# Side-chain replacements in a nanobody modelled against Xenopus intestinal fatty acid-binding protein

Target, intestinal fatty acid-binding protein from Xenopus: MAFDGTWKVDRSENYEKFMEVMGVNIVKRKLGAHDNLKVIIQQDGNNFTVKESSTFRNIEIKFTLAQPFEYSLADGTELNGAWFLQDNQLLGTFTRKDNGKVLQTTRQIIGDELVQTYEYEGTESKRIFKRG

Starting nanobody (VHH): QVQLQESGGGLVQAGGSLRLSCAASGSIDSILYIGWYRQAPGKEREQVAGIFFNNRIRYADSVKGRFTISRDNDTVYLQMNSLKPEDTAVYYCAALIVPRGRPGELDPYWGQGTQVTVSS

A model of the two together, with the target as the first chain:
């Protein structure tokens, strides 16, 4: 499956500003900018297993496309949402439990890189991953 | 209680058009996704078209250029033009909805389905 494998964050665009708009405090933002994030993705039909490893934590997330699931961001923000797959792009739409506002995110493979985008309250950000 | 009600299915000759509608009703705070799936006999249910938060729209490749999804408040429409026999299926409205007064809860909803039959 196109997303399967190990992906290590290589670079980010506007990520500190995105964290600021999300309400992440400055200490956590500075740490988050250098979190050495690695994700291992395995897809089996509509079912995904994603293992996240970073300086903050190691977690495993399982989800089925189009079905809501709960997810906590590294700063403790609680989300409820779902992933959709169309045109070889994953689109995630999530609502925050604390204020109801919506985070949209995408994952797409462009060349040899996994590009993850974030959109929240008019702010856009990217994190770009290489295989590793 | 949130409910989805489809209408507009029927029998049509190949090359013809149909317009499906889906009205979402009940105590709704926000809609994070609303769209259409279809299921032909003996096949898995597949996404046809959907509208995401901030009016981001997606179509299945098999219907691009022939089908148009649009939304007016809590009603979504699927205009189906240039219909082909392979479009024959039960069409389901589907949504992910935050109920009013329950921020952070996100529930899936499905309509009962409407039959679309395209004859040669």
């Amino acid at each position: 499956m196109a997303f399967d494998g190990t992906w290590k964050v290589d670079r980010s665009e506007n990520y500190e500003k995105f964290m600021e708009v999300m309400g992440v405090n400055i200490v956590k933002r500075k740490l988050g900018a250098h979190d050495n994030l690695k994700v291992i993705i395995q897809q089996d039909g509509n079912n995904f297993t994603v293992k996240e490893s970073s300086t903050f934590r190691n977690i495993e997330i399982k989800f089925t496309l189009a079905q809501p699931f709960e997810y906590s961001l590294a700063d403790g923000t609680e989300l409820n949402g779902a992933w959709f797959l169309q045109d070889n792009q994953l689109l995630g739409t999530f609502t925050r439990k604390d204020n109801g506002k919506v985070l949209q995110t995408t994952r797409q493979i462009i060349g040899d890189e996994l590009v993850q985008t974030y959109e929240y309250e008019g702010t856009e950000s990217k994190r770009i991953f290489k295989r590793g | 209680q949130v409910q989805l009600q489809e209408s507009g299915g029927g029998l049509v000759q190949a090359g013809g058009s149909l317009r499906l509608s889906c009205a979402a009703s009940g105590s709704i705070d926000s809609i994070l996704y609303i769209g259409w799936y279809r299921q032909a006999p003996g096949k898995e249910r597949e996404q046809v078209a959907g509208i995401f938060f901030n009016n981001r729209i997606r179509y299945a490749d098999s219907v691009k250029g022939r089908f148009t999804i649009s939304r007016d408040n809590d009603t979504v429409y699927l205009q189906m033009n240039s219909l082909k026999p392979e479009d024959t299926a039960v069409y389901y409205c589907a949504a992910l909805i935050v109920p009013r007064g329950r921020p952070g809860e996100l529930d899936p909803y499905w309509g009962q389905g409407t039959q679309v039959t395209v004859s040669s």

The site lay on the target's β-strands and adjoining loops, with hydrophobic F84 and L91 flanked by polar N80, Q86 and Q104 and acidic D87 and E119. All three binder CDRs contacted it. Numbering is sequential along each chain, rather than by an antibody scheme.

No measurements were used here; every structure and effect was predicted. Each design was built from, and compared with, the best so far, called the working design.

## 1. Positions 33 and 108

With Y to I at position 33 and P to Y at position 108, predicted binding fell sharply. Binder Y33 had packed against target F84, and binder P108 against target P68. No reliable complex emerged, and the contacts did not explain why.

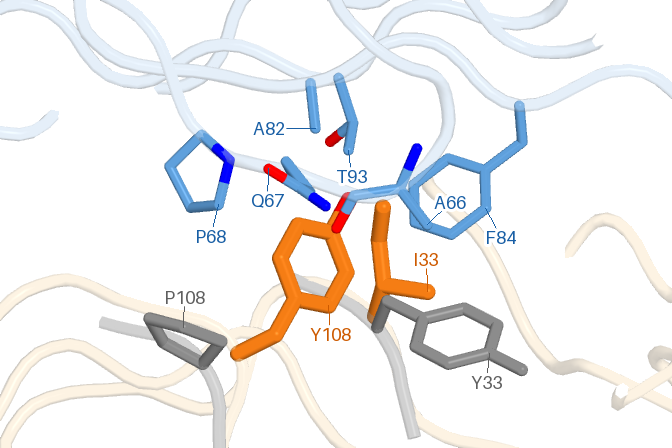
Y to I at position 33 and P to Y at position 108, overlaid on the earlier pose near target P68 and F84, with old side chains gray, new ones orange and target residues blue. Dashes in these pictures mark polar contacts in a single prediction; a bond that most other predictions lack is treated as absent in the text.

## 2. Positions 32 and 59

Were the binder to take on L to Y at position 32 and Y to H at position 59, a large loss of binding would be expected. Binder L32 had nestled against target T93, F94, T95 and V102, whereas Y59 only grazed target Q86 and D87. The pose became uncertain, perhaps because tyrosine crowded the leucine's niche.

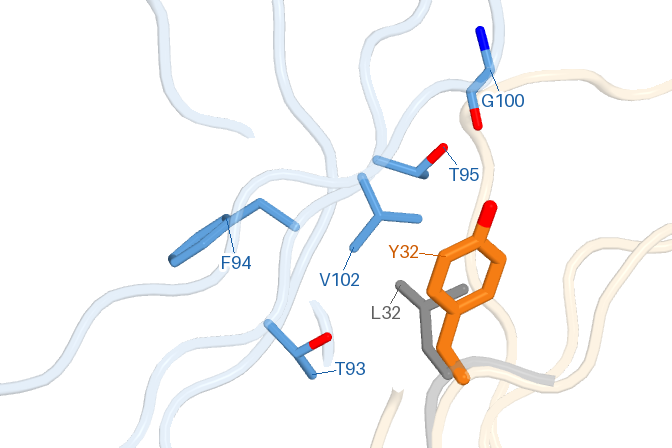
L to Y at position 32, overlaid on the earlier pose near target T93, T95 and V102.

## 3. Positions 56 and 104

The design with R to P at position 56 and G to A at position 104 was predicted to be strongly affinity-reducing. Binder R56 had touched target L91 and formed a salt bridge with E119; the binder's G104 backbone had hydrogen-bonded to target N80. Proline lacks the charge and restricts the backbone, but without a dependable pose neither replacement could be singled out.

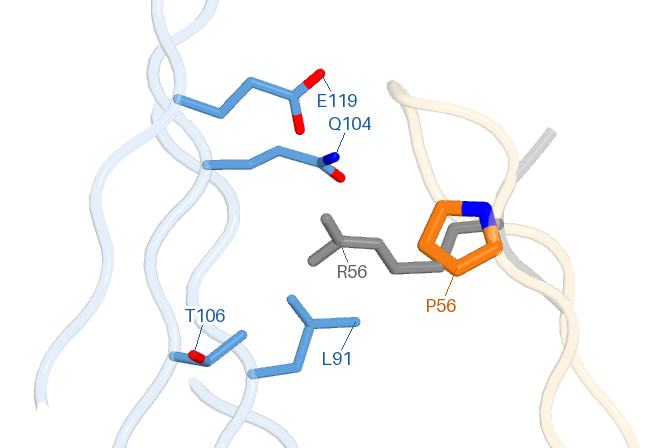
R to P at position 56, overlaid on the earlier pose near target L91 and E119.

## 4. Positions 104 and 106

For G to I at position 104 and L to R at position 106, the predicted outcome was a large loss of affinity. Binder G104 had bonded to target N80, and L106 had lain against target N80 and G81. No convincing pose remained; added bulk or charge may have disrupted this close approach.

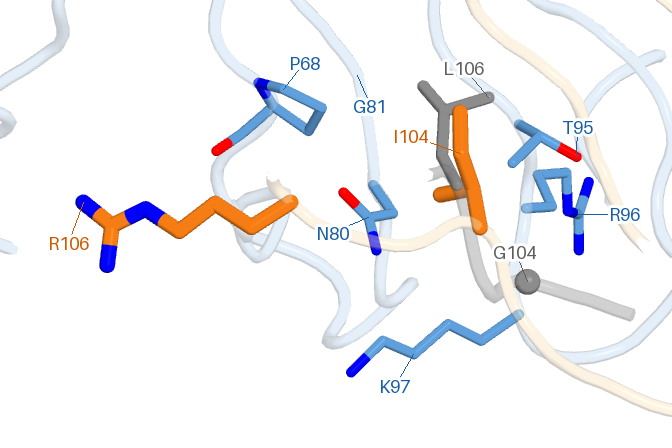
G to I at position 104 and L to R at position 106, overlaid on the earlier pose near target N80 and G81.

## 5. Positions 56 and 106

Replacing R with E at position 56 and L with Y at position 106 greatly reduced predicted affinity. The binder could not be placed reliably. Its glutamate might have repelled target E119, formerly the arginine's partner, while tyrosine might have fitted poorly against target N80 and G81.

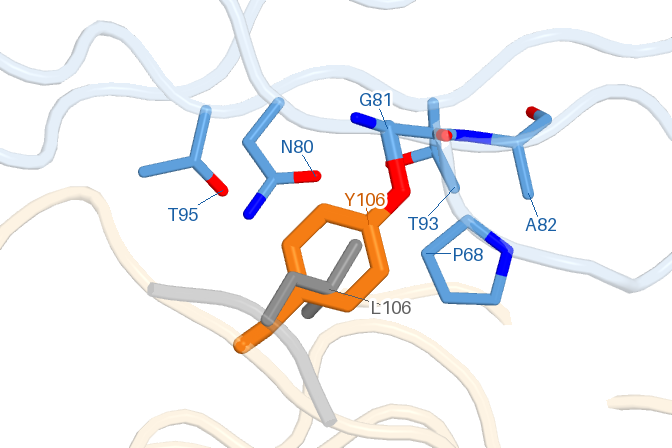
L to Y at position 106, near target N80, G81 and A82.

## 6. Positions 58 and 104

R to N at position 58 with G to N at position 104 was predicted to render the binder far less potent at binding. Binder R58 had packed against target Q86 and hydrogen-bonded to Q89, and G104 had bonded to target N80. Asparagine may have been too short at 58, but the pose was too uncertain to tell.

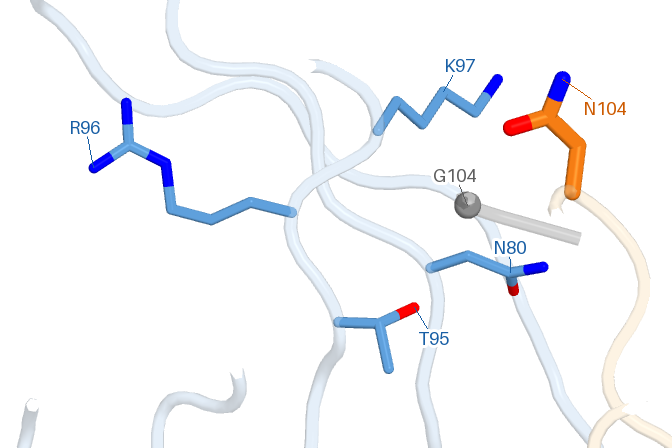
G to N at position 104, near target N80 and K97.

## 7. Positions 53 and 58

With F to S at position 53 and R to L at position 58, predicted binding rose. Binder S53 gave up the phenylalanine's packing on target V102 and Q104 but still hydrogen-bonded to Q104. L58 lost the bond to target Q89, kept Q86 and reached F84 and L91, plausibly a good match for leucine. Binder N54 gained packing on target Q104, while R56 lost its salt bridge. Both replacements entered the working design, their separate contributions unknown.

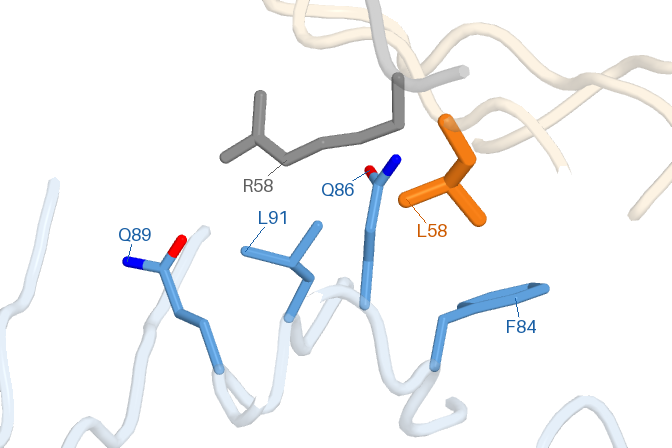
R to L at position 58, near target F84, Q86, Q89 and L91.

## 8. Position 33

Were the binder to take on Y to G at position 33, a large loss of binding would be expected. Glycine left no side chain to cover target F84, and no trustworthy pose was found. Lost hydrophobic contact or a looser CDR1 could have been responsible.

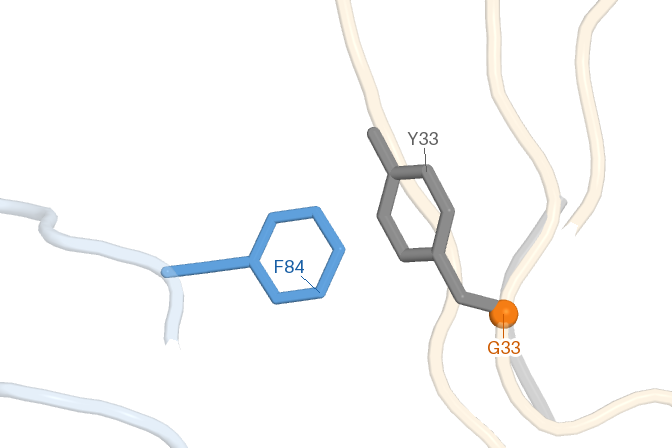
Y to G at position 33, overlaid on the earlier pose near target F84.

## 9. Position 106

L to K at position 106 was classed as strongly affinity-reducing in the prediction. Binder L106 had rested on target N80 and G81; with lysine, no reliable complex formed. Burying a charge there was probably costly, especially near target R96 and K97.

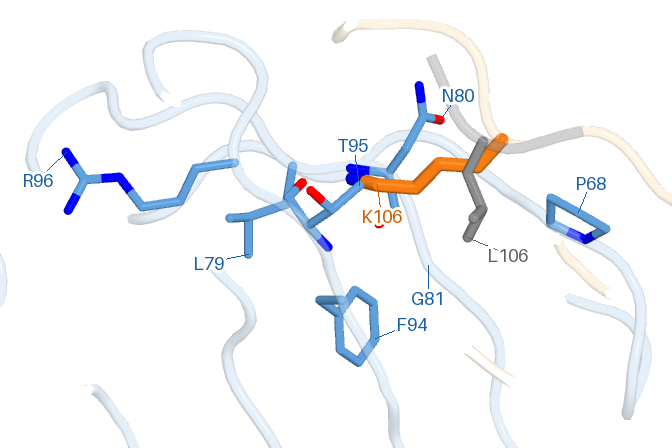
L to K at position 106, overlaid on the earlier pose near target N80, G81 and R96.

## 10. Positions 54 and 58

For N to L at position 54 and L to N at position 58, the predicted outcome was a large loss of affinity. Binder N54 had touched target Q104 and hydrogen-bonded to E119, while L58 had covered target F84, Q86 and L91. The pose became unreliable, possibly because the exchange mismatched polarity at both places.

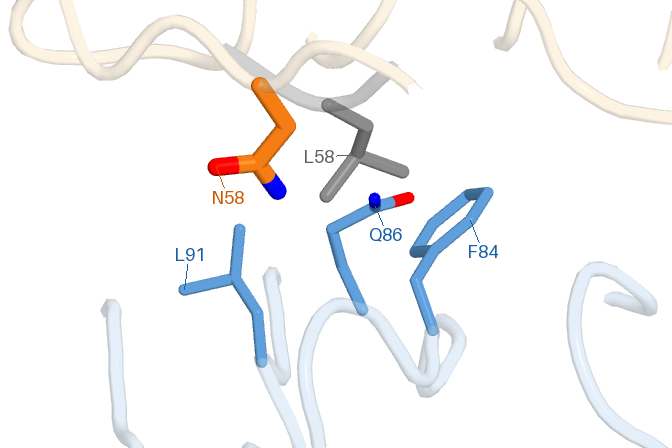
L to N at position 58, near target F84, Q86 and L91.

## 11. Position 54

The replacement of N with H at position 54 reduced predicted affinity. Binder H54 still packed against target Q104, but hydrogen-bonded to it instead of E119. The bond to the charged carboxylate was presumably the more valuable one.

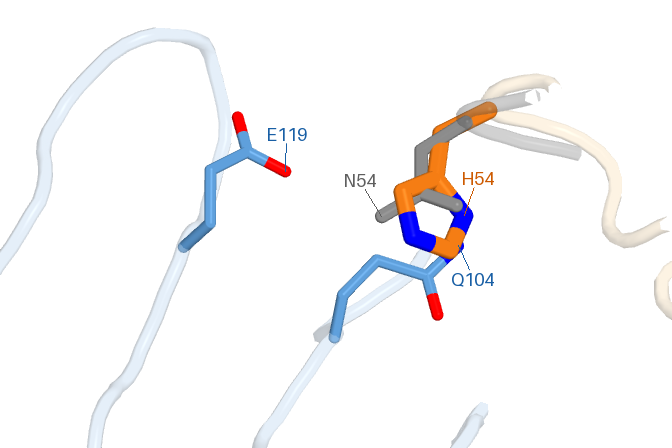
N to H at position 54, near target Q104 and E119.

## 12. Positions 96 and 106

L to I at position 96 with L to A at position 106 was predicted to render the binder less potent at binding. Binder I96 retained target P68 and F84, but A106 kept only N80, losing G81. Binder L32 also lost contact with target T93 and F94. Thinner packing probably explained the decline.

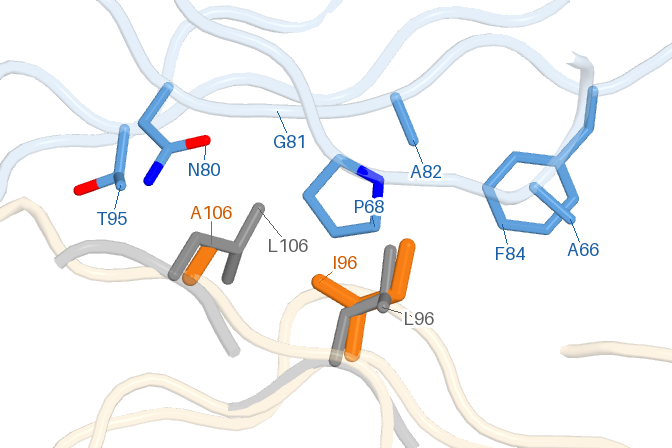
L to I at position 96 and L to A at position 106, near target P68, N80, G81 and F84.

## 13. Position 108

With P to Y at position 108, predicted binding rose sharply. Proline had touched only target P68. Binder Y108 kept that contact, packed against target A66 and hydrogen-bonded to its backbone, suggesting that a long ring with a polar tip suited this loop. The replacement joined the working design, although it had fared badly in design 1, with a second edit and a different background.

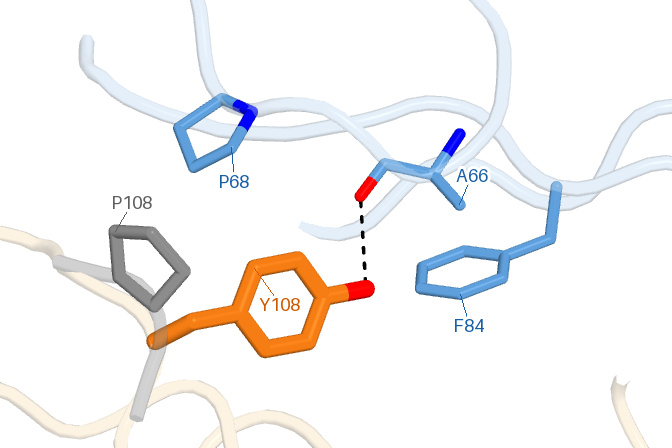
P to Y at position 108, near target A66 and P68.

## 14. Positions 58 and 104

Were the binder to take on L to I at position 58 and G to L at position 104, a loss of binding would be expected. Binder I58 preserved packing on target F84 and Q86. L104 touched target N99 but lost the backbone bond to N80, and binder E105 came near the like-charged target E70. Leucine's bulk may have displaced CDR3.

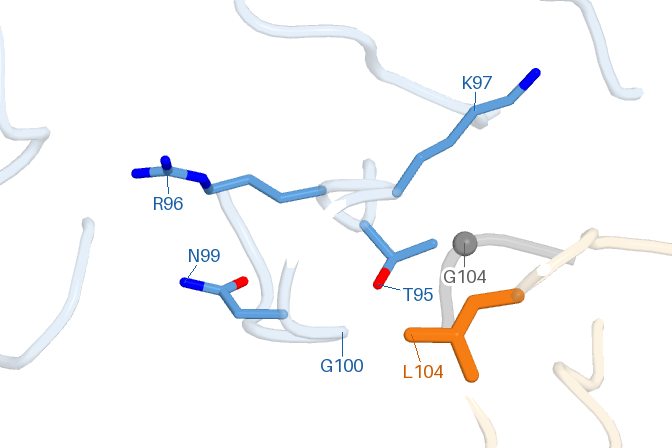
G to L at position 104, near target K97 and N99.

## 15. Positions 33 and 104

The design with Y to I at position 33 and G to S at position 104 was predicted to be affinity-enhancing. Binder I33 still packed against target F84. S104 kept the backbone bond to target N80 and added packing and a backbone-to-backbone hydrogen bond with K97; binder K64 gained contact with target Q86. Serine seemed small enough to fit, though neither replacement was tested alone. Both were carried forward, so the working design now held both edits from design 1, suggesting that their effect depended on context.

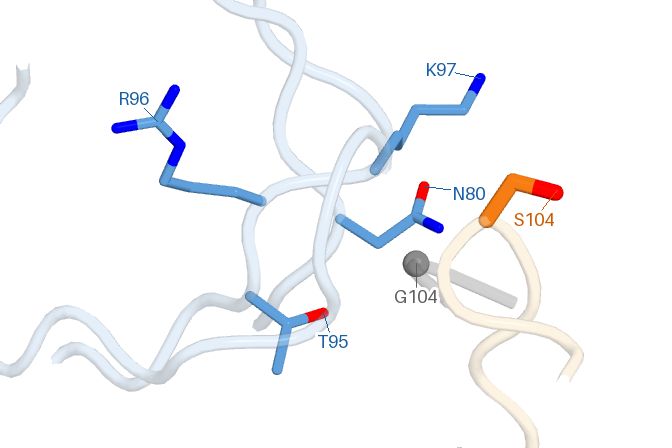
G to S at position 104, near target N80 and K97.

## 16. Positions 32 and 96

For L to I at position 32 and L to F at position 96, the predicted outcome was a large loss of affinity. Binder L32 had fitted against target T93, F94, T95 and V102, and L96 against target P68 and F84. No credible pose survived although both positions stayed hydrophobic, suggesting that shape mattered at one or both.

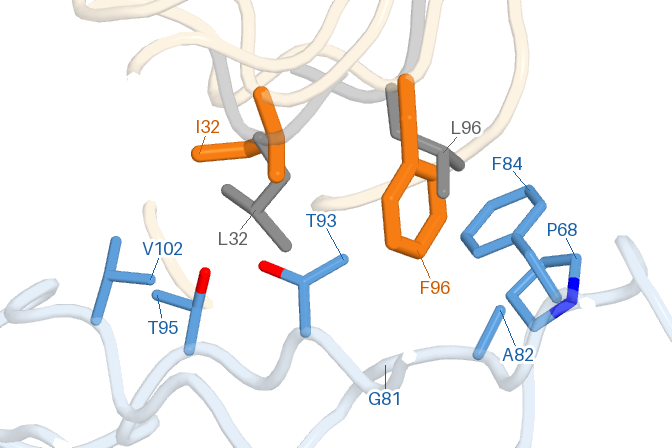
L to I at position 32 and L to F at position 96, near target P68, F84, T93 and V102.

## 17. Positions 103 and 104

Replacing P with R at position 103 and S with G at position 104 was roughly neutral for predicted affinity. Binder P103 had packed against target D98 and N99; R103 touched K97, N99 and G100 and hydrogen-bonded to the D98 backbone. Binder G104 kept the N80 bond but lost target K97, and V98 lost target T95. Gains and losses may have cancelled, and the working design was retained.

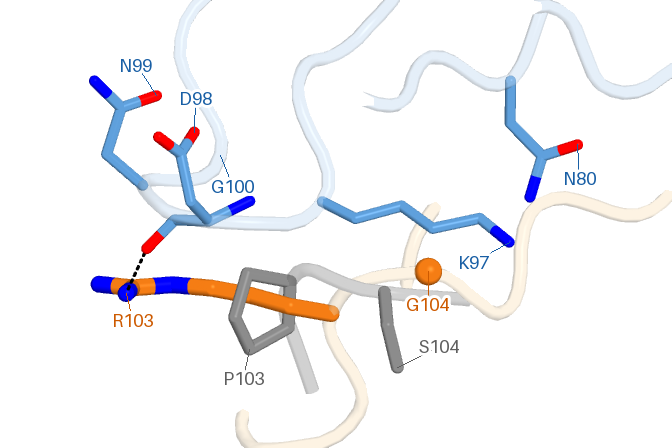
P to R at position 103 and S to G at position 104, near target N80, K97, D98 and N99.

## Final design and the target's preferences

Design 15 was the best overall, with a confidently modelled interface and far better predicted binding than the start. It carried I33, S53, L58, S104 and Y108.

Final sequence: QVQLQESGGGLVQAGGSLRLSCAASGSIDSILIIGWYRQAPGKEREQVAGIFSNNRILYADSVKGRFTISRDNDTVYLQMNSLKPEDTAVYYCAALIVPRGRPSELDYYWGQGTQVTVSS

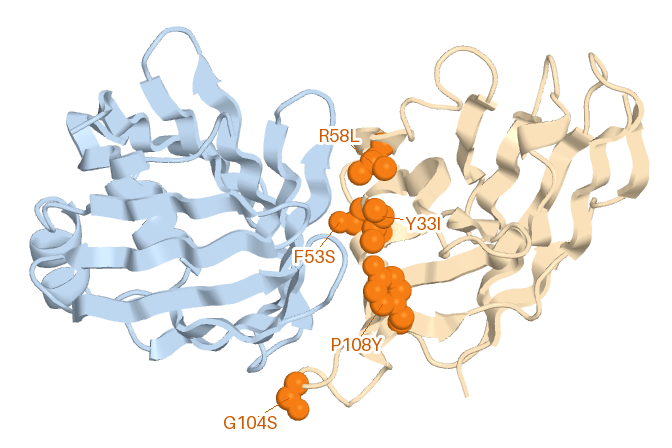
The final complex, with the target pale blue, the binder pale orange and side chains differing from the start as orange spheres.

The predictions favored hydrophobic cover for target F84 and L91, supplied by binder I33, F52, L58 and L96, with leucine at 32 against target T93, T95 and V102, and at 106 against target N80 and G81. Around this core they favored hydrogen bonds: binder S53 to target Q104, N54 to target E119, and a small residue at 104 whose backbone reached target N80. Tyrosine at binder 108, reaching target A66, gave the clearest single gain.

They disfavored glycine at binder 33, histidine at 54 and lysine at 106. Bulky residues at 104, asparagine at 58, proline or glutamate at 56, and altered shapes at 32 and 96 also accompanied predicted losses, but only in paired replacements, making those warnings less certain.